Tuning a nanobody against a Salinibacter sorting domain

A leucine on a loop of the target sits in the middle of this site, next to a second leucine and beside strands bearing a tyrosine and two arginines. The target is a T9SS type A sorting domain-containing protein from Salinibacter altiplanensis, possibly just one domain of it, and the binder is a nanobody. All structures and binding effects here come from calculation rather than experiment.

Target sequence: HPVRSHATFRYQVPDRTRATLELYDLLGRRVATLVDDKSVEPGTHTYAWSRQDVGGTLSSGPYLLRLQAGDVTRTRRLVIMK

Starting nanobody: QVQLQESGGGLVQAGGSLRLSCVASGRNFEDEWMVWFRQAPGKERKFVAAIVQGFTKYAESVKGRFTISRDNAKNTVHLQMNSLKPEDTAVYYCHSKNIEDMKSYWGKGTQVTVSS

Residues are numbered sequentially along each chain, not by an antibody scheme. That central leucine is the target's Leu26. Its loop, which continues through Leu27 and Gly28, meets the binder's CDR1, CDR2 and framework, while CDR3 reaches the target's Tyr24 and Arg66. Each mutant is built on the best design so far and compared with it. Substitutions always refer to the binder.

Mutant 1. F55L replaces a CDR2 phenylalanine that rests against the target's Leu26, Pro62 and Arg77. The mutant is predicted to bind more tightly and becomes the best design so far. Leu55 keeps Leu26 and Arg77 but gives up Pro62. No contact is gained, so the smaller hydrophobic side chain may simply fit more comfortably.

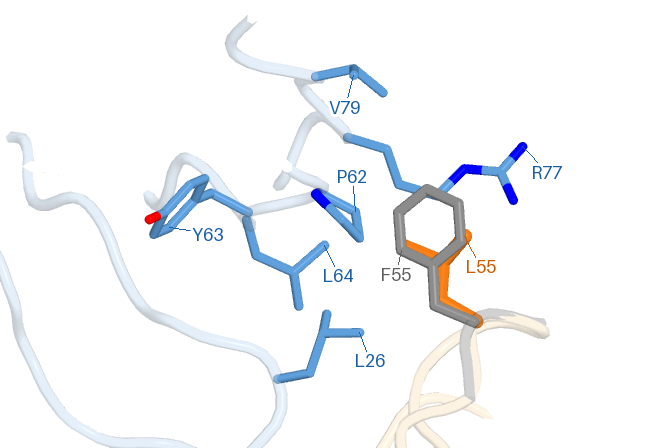
F55L near target Leu26, Pro62 and Arg77, with the old side chain gray, the new one orange and target residues blue. In every panel, a dashed line is a polar contact in that particular model; a bond that most other predictions lack is treated as absent in the text.

Mutant 2. E100I and M102L alter CDR3, where Glu100 hydrogen-bonds through its backbone to the target's Arg66 and Met102 lies against Tyr24 and Arg66. The calculation favors the pair, and both are carried forward. Ile100 keeps the backbone bond and adds contact with Thr73, while Leu102 retains methionine's partners. Extra nonpolar contact or a less flexible side chain at 102 could explain the gain.

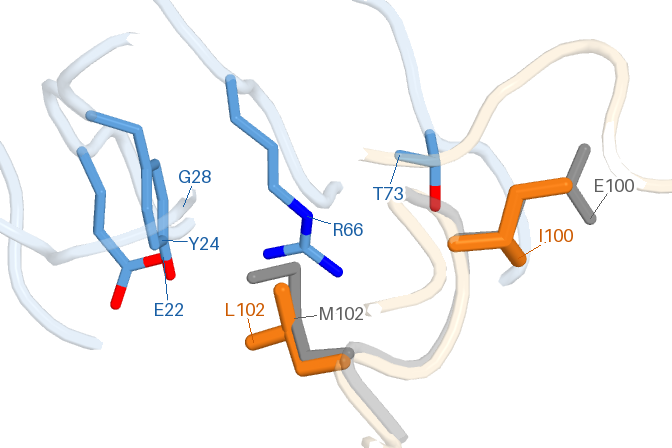
E100I and M102L near target Tyr24, Arg66 and Thr73.

Mutant 3. Q53F and L102E are combined. Gln53, in CDR2, touches the target's Leu64 and hydrogen-bonds to Thr75 and, through the backbone, to Arg77; Leu102 leans on Tyr24 and Arg66. Predicted binding is much weaker. Phe53 retains only Leu64. Glu102 gains a salt bridge with Arg66 and a hydrogen bond to Tyr24, but sits near the target's negative Glu22. Repulsion and the lost bonds at 53 may outweigh those gains.

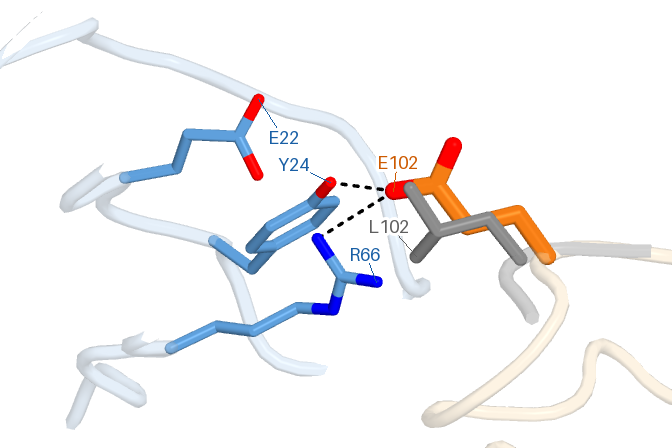
L102E among target Glu22, Tyr24 and Arg66.

Mutant 4. I99D and I100S change neighboring CDR3 isoleucines whose backbones bond to the target's Arg66, with Ile100 also touching Thr73. This mutant is strongly disfavored by the calculation. It has no reliable docked arrangement from which to read contacts, though two small polar residues may leave the loop too little hydrophobic surface.

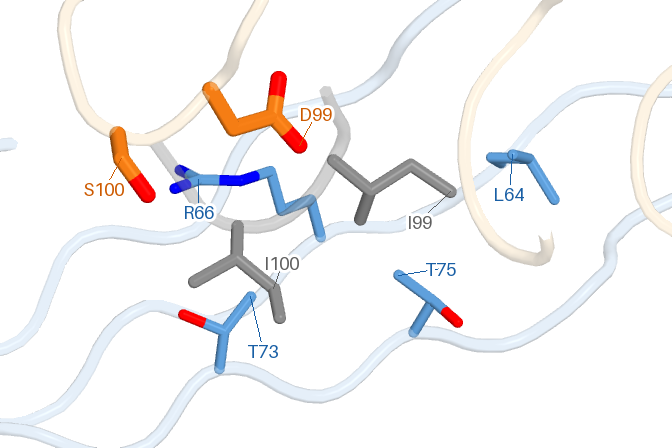
I99D and I100S overlaid on the earlier design's pose, near target Arg66, Thr73 and Thr75.

Mutant 5. A50V and K57W enlarge two CDR2 residues. Ala50 only grazes the target's Leu26 and Leu27, whereas Lys57 lies against both. The result is predicted to bind far more weakly. Val50 now meets Leu26, but Trp57 turns to Gly61 and Pro62, and the binder's Gln53 and Leu55 lose Leu64 and Leu26, respectively. The added bulk seems to displace CDR2.

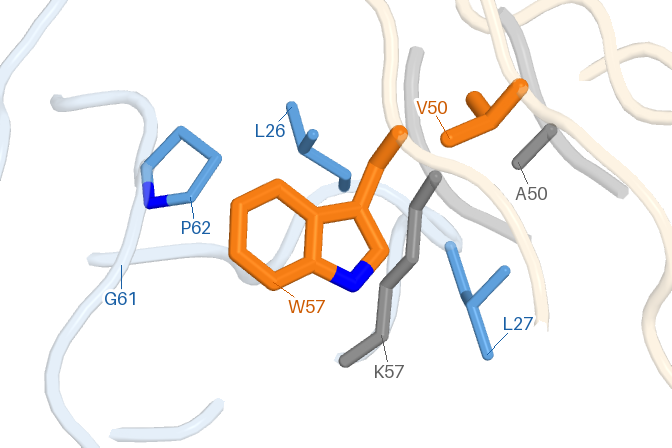
A50V and K57W with target Leu26, Leu27, Gly61 and Pro62.

Mutant 6. A50L and T56N modify CDR2 residues that only skim the target, Ala50 at Leu26 and Leu27, and Thr56 at Leu26. The calculation strongly disfavors them. Leu50 reaches both leucines and Asn56 makes no lasting contact, while the binder's Gln53 loses Leu64 and its Lys57 loses Leu26. Filling the space at 50 may push neighboring residues away.

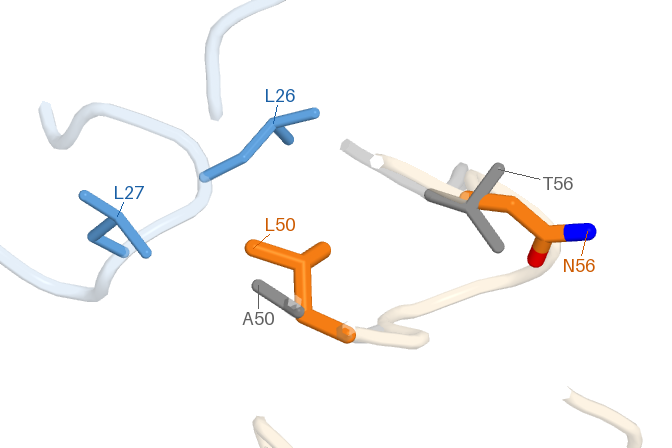
A50L and T56N beside target Leu26 and Leu27.

Mutant 7. L55H and L102I replace the leucine against the target's Leu26 and Arg77 and the one against Tyr24 and Arg66. Binding is predicted to be much weaker. Both new residues keep those partners, and only the backbone bond between the binder's Gln53 and Arg77 disappears. The contacts explain little of so large a drop; histidine's polarity or isoleucine's branching may contribute.

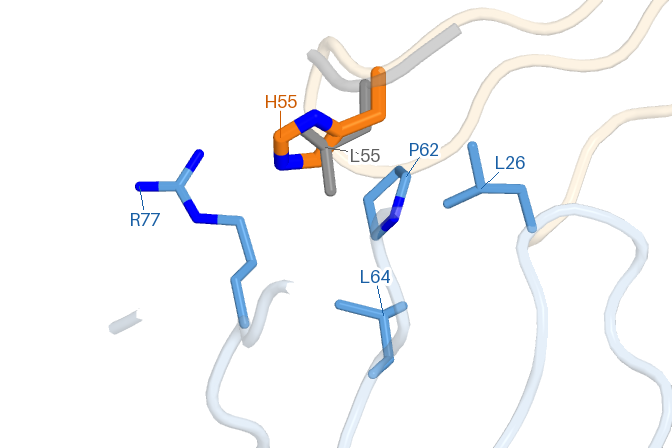
L55H near target Leu26, Pro62, Leu64 and Arg77.

Mutant 8. W33F comes with I100P. Trp33, in CDR1, nestles among the target's Tyr24, Leu26, Leu27, Gly28 and Leu64 and hydrogen-bonds to the Asp25 backbone; Ile100 contacts Arg66 and Thr73. This mutant is predicted to bind more tightly and becomes the best design so far. Phe33 keeps the same packing without the hydrogen bond. Pro100 loses Thr73 but preserves the backbone bond to Arg66, against which the binder's Ile99 now also rests. Proline may stiffen CDR3 usefully, or the smaller ring may fit better.

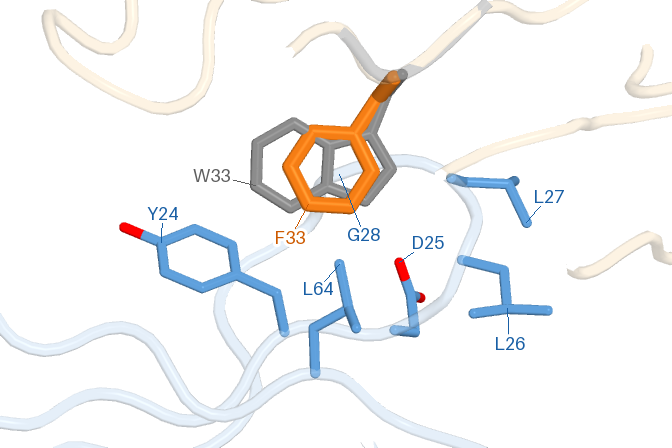
W33F among target Tyr24, Asp25, Leu26, Leu27, Gly28 and Leu64.

Mutant 9. Q53M and L102F replace Gln53, which touches the target's Leu64 and bonds to Thr75, and Leu102, which meets Tyr24 and Arg66. The pair is heavily disfavored by the calculation. Yet contacts spread: Met53 touches Leu64, Thr75 and Arg77, with a backbone bond to the last, Phe102 adds Gly28, and the binder's Leu55 reaches Pro62. Losing the Thr75 hydrogen bond and Ile99's packing against Arg66 may matter more.

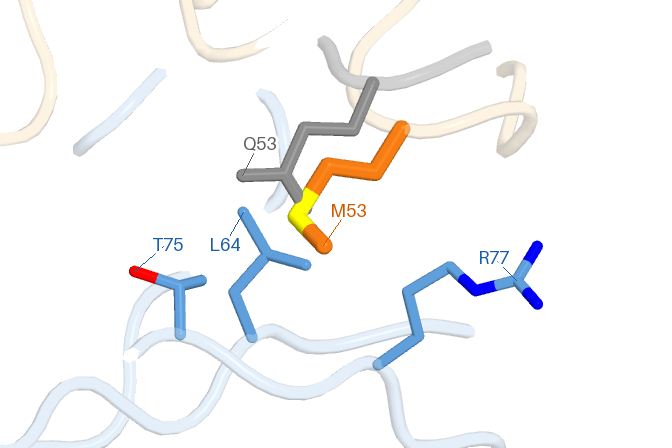
Q53M near target Leu64, Thr75 and Arg77.

Mutant 10. F33L and L55H change the ring between the target's Tyr24, Leu64 and leucine loop, and the leucine beside Leu26 and Arg77. Predicted binding falls sharply, and the complex cannot be placed with confidence. Leucine may underfill the space at 33, although histidine at 55 was also part of disfavored mutant 7.

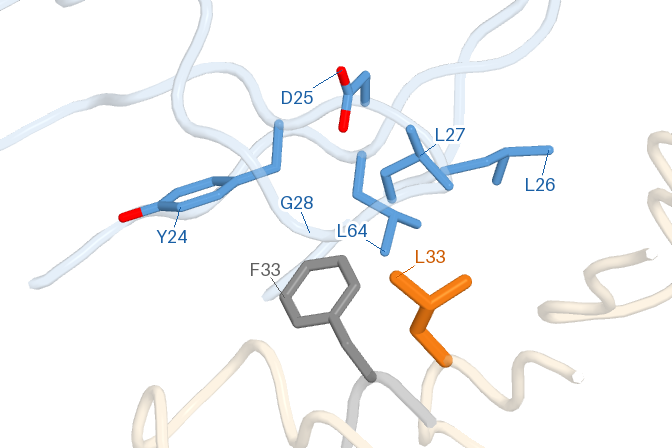
F33L among target Tyr24, Leu26, Leu27, Gly28 and Leu64.

Mutant 11. Q53E and T56N act on CDR2, where Gln53 contacts the target's Leu64 and Thr75, and Thr56 brushes Leu26. The calculation rates this mutant far lower and finds no dependable pose. Glutamate resembles glutamine in shape, but its side chain cannot donate a hydrogen bond and may put a charge against Leu64. Asn56 could share the blame.

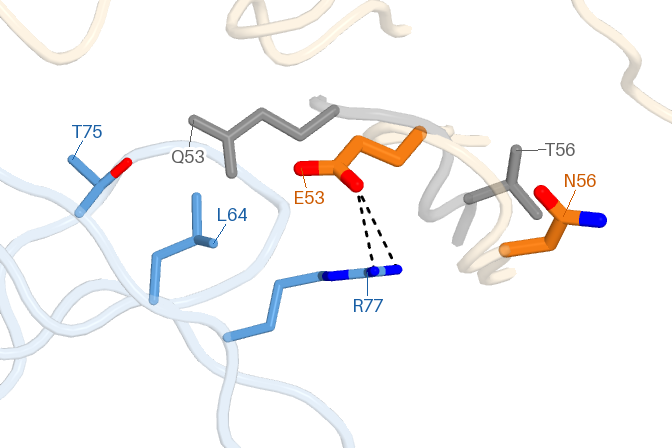
Q53E and T56N, with target Leu64, Thr75 and Arg77.

Mutant 12. F33W restores tryptophan by the target's Tyr24 and leucine loop, while V52A trims a CDR2 valine touching Leu26 and Leu64. The mutant is predicted to bind much more weakly. Its docking is uncertain. Since earlier designs accommodate tryptophan, lost hydrophobic contact at 52 is a plausible cause, though it is not tested alone.

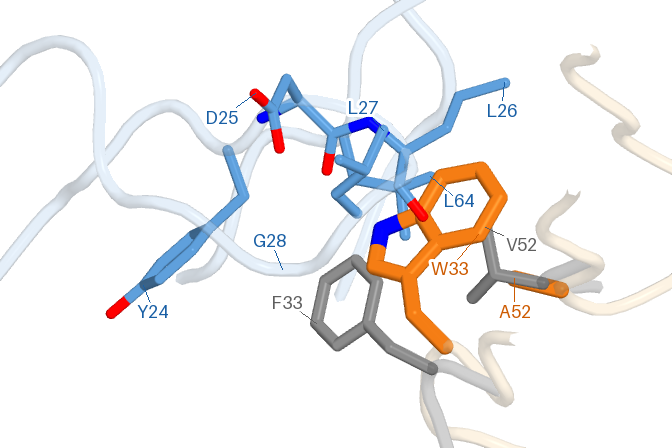
F33W and V52A overlaid on the earlier design's pose, near target Tyr24, Leu26, Leu27 and Leu64.

Mutant 13. I99W and L102V redistribute bulk in CDR3. Ile99 rests on the target's Arg66 and bonds to it through the backbone, and Leu102 touches Tyr24 and Arg66. The calculation comes out firmly against the pair. Trp99 spreads over Tyr24, Leu64, Arg66 and Thr75, but Val102 makes no stable contact, and both 99 and 100 lose their backbone bonds. The loop appears to shift off Arg66.

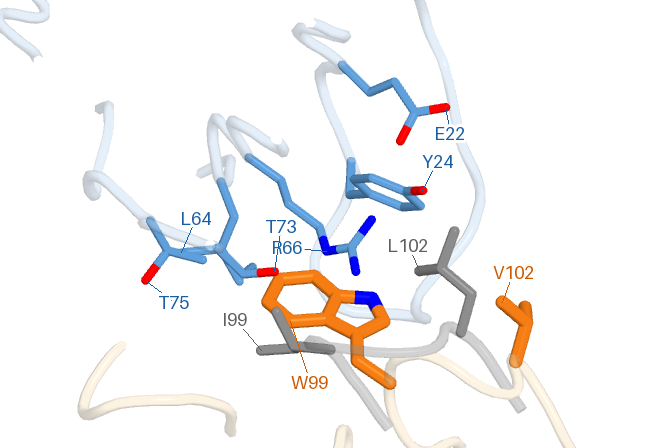
I99W and L102V near target Tyr24, Leu64, Arg66 and Thr75.

Mutant 14. K57D and L102Y replace the lysine along the target's Leu26 and Leu27 and the leucine against Tyr24 and Arg66. Much weaker binding is predicted. Asp57 trades Leu27 for Pro62, and Tyr102 scarcely reaches Tyr24. Despite new contacts elsewhere, the binder's Gln53 loses Leu64 and CDR3 loses its backbone bonds to Arg66. Aspartate may be too short and polar for the leucines, and tyrosine too large for its niche.

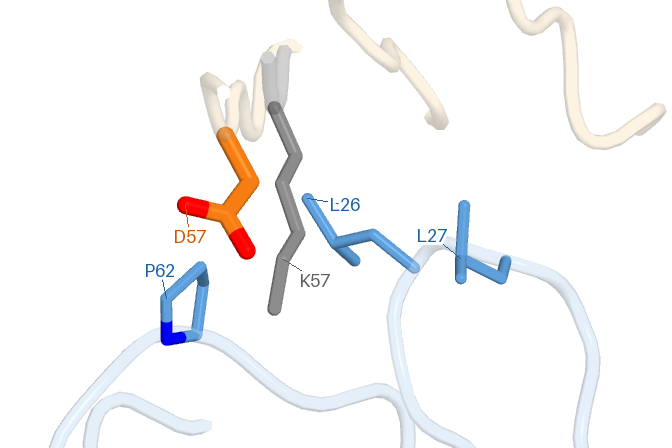
K57D near target Leu26, Leu27 and Pro62.

Mutant 15. A50V alone enlarges the alanine that grazes the target's Leu26 and Leu27. It is strongly disfavored by the calculation, and no trustworthy pose emerges. This isolates a cost at position 50 and, with mutants 5 and 6, suggests that the target's loop needs the room alanine leaves.

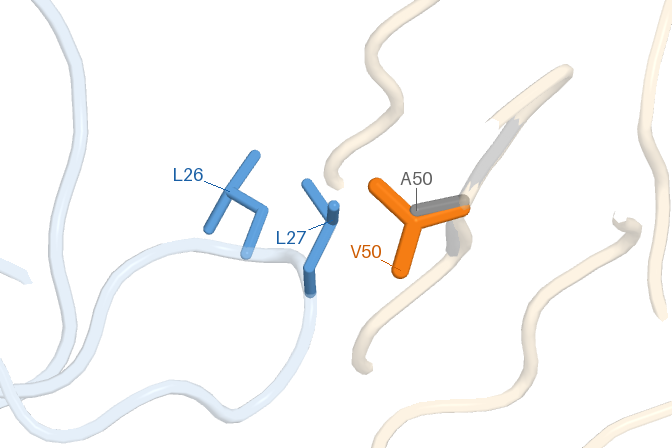
A50V overlaid on the earlier design's pose, beside target Leu26 and Leu27.

Mutant 16. F33Y adds a hydroxyl to the ring by the target's Tyr24, Leu64 and leucine loop, and L55I reshapes the side chain against Leu26 and Arg77. The mutant is predicted to bind far more weakly. With its placement unresolved, a buried hydroxyl and awkward branching at 55 both remain possible reasons.

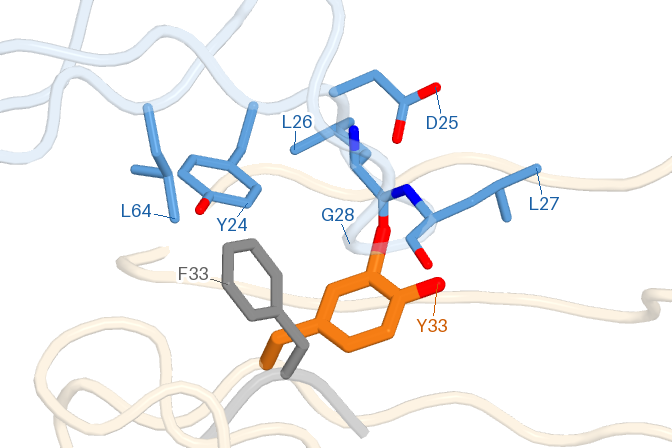
F33Y among target Tyr24, Leu26, Leu27, Gly28 and Leu64.

Mutant 17. K97F and L102F put rings into CDR3. Lys97 touches the target's Gly28 and hydrogen-bonds to its backbone, while Leu102 meets Tyr24 and Arg66. Predicted binding drops steeply, with no convincing pose. Phenylalanine cannot make lysine's hydrogen bond, and the two rings may crowd the interface.

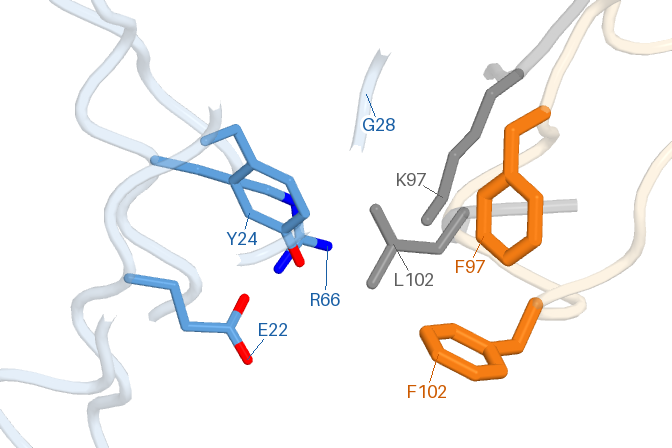
K97F and L102F overlaid on the earlier design's pose, near target Tyr24, Gly28 and Arg66.

Mutant 18. F33W and L55K change the ring beside the target's Tyr24 and leucine loop, and the leucine touching Leu26 and Arg77. The calculation disfavors this mutant by a wide margin and leaves its position unsettled. Lys55 would bring a positive charge near Arg77, a plausible penalty that cannot be separated from the return of tryptophan.

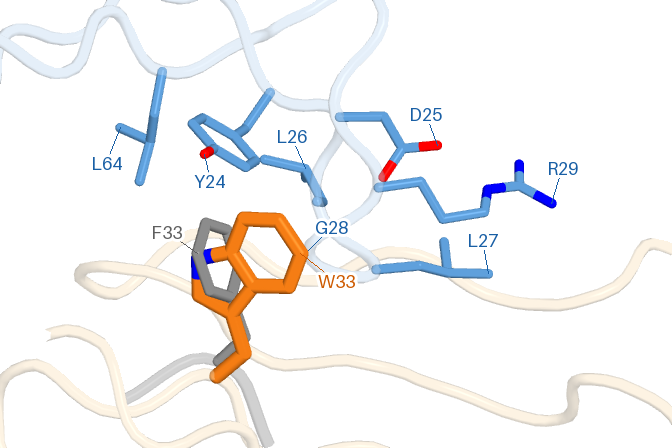
F33W near target Tyr24, Asp25, Leu26, Leu27 and Leu64.

The best design overall is mutant 8, which differs from the start by W33F, F55L, E100P and M102L. It is predicted to bind much more tightly than the starting nanobody, and its interface is modelled with confidence.

Final nanobody: QVQLQESGGGLVQAGGSLRLSCVASGRNFEDEFMVWFRQAPGKERKFVAAIVQGLTKYAESVKGRFTISRDNAKNTVHLQMNSLKPEDTAVYYCHSKNIPDLKSYWGKGTQVTVSS

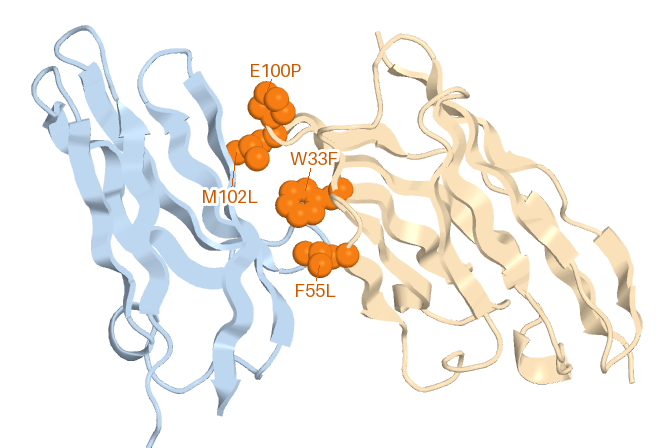
The final complex, with the target pale blue, the binder pale orange and side chains that differ from the start as orange spheres.

For this target, the predictions favor a close hydrophobic fit around Leu26, Leu27 and Leu64. The binder supplies it with phenylalanine at 33, valine at 52, leucine at 55 and the long side chain of Lys57, while Val35 and Phe47 cover Leu27. Position 50 is best left as small as alanine.

The favored design also keeps well-placed hydrogen bonds: from binder Gln53 to target Thr75, from Lys97 to the Gly28 backbone, and from the backbones of Ile99 and Pro100 to Arg66. At 102, leucine suits the surface formed by the target's Tyr24 and Arg66.

The calculations argue most directly against extra bulk at 50. With less certainty, because these substitutions come in pairs, they disfavor polar or charged residues at 55, acids at 53, 57, 99 or 102, shrinking 52, and large rings at 97, 99 or 102. Added contacts are not favored when they cost the hydrogen bonds already in place.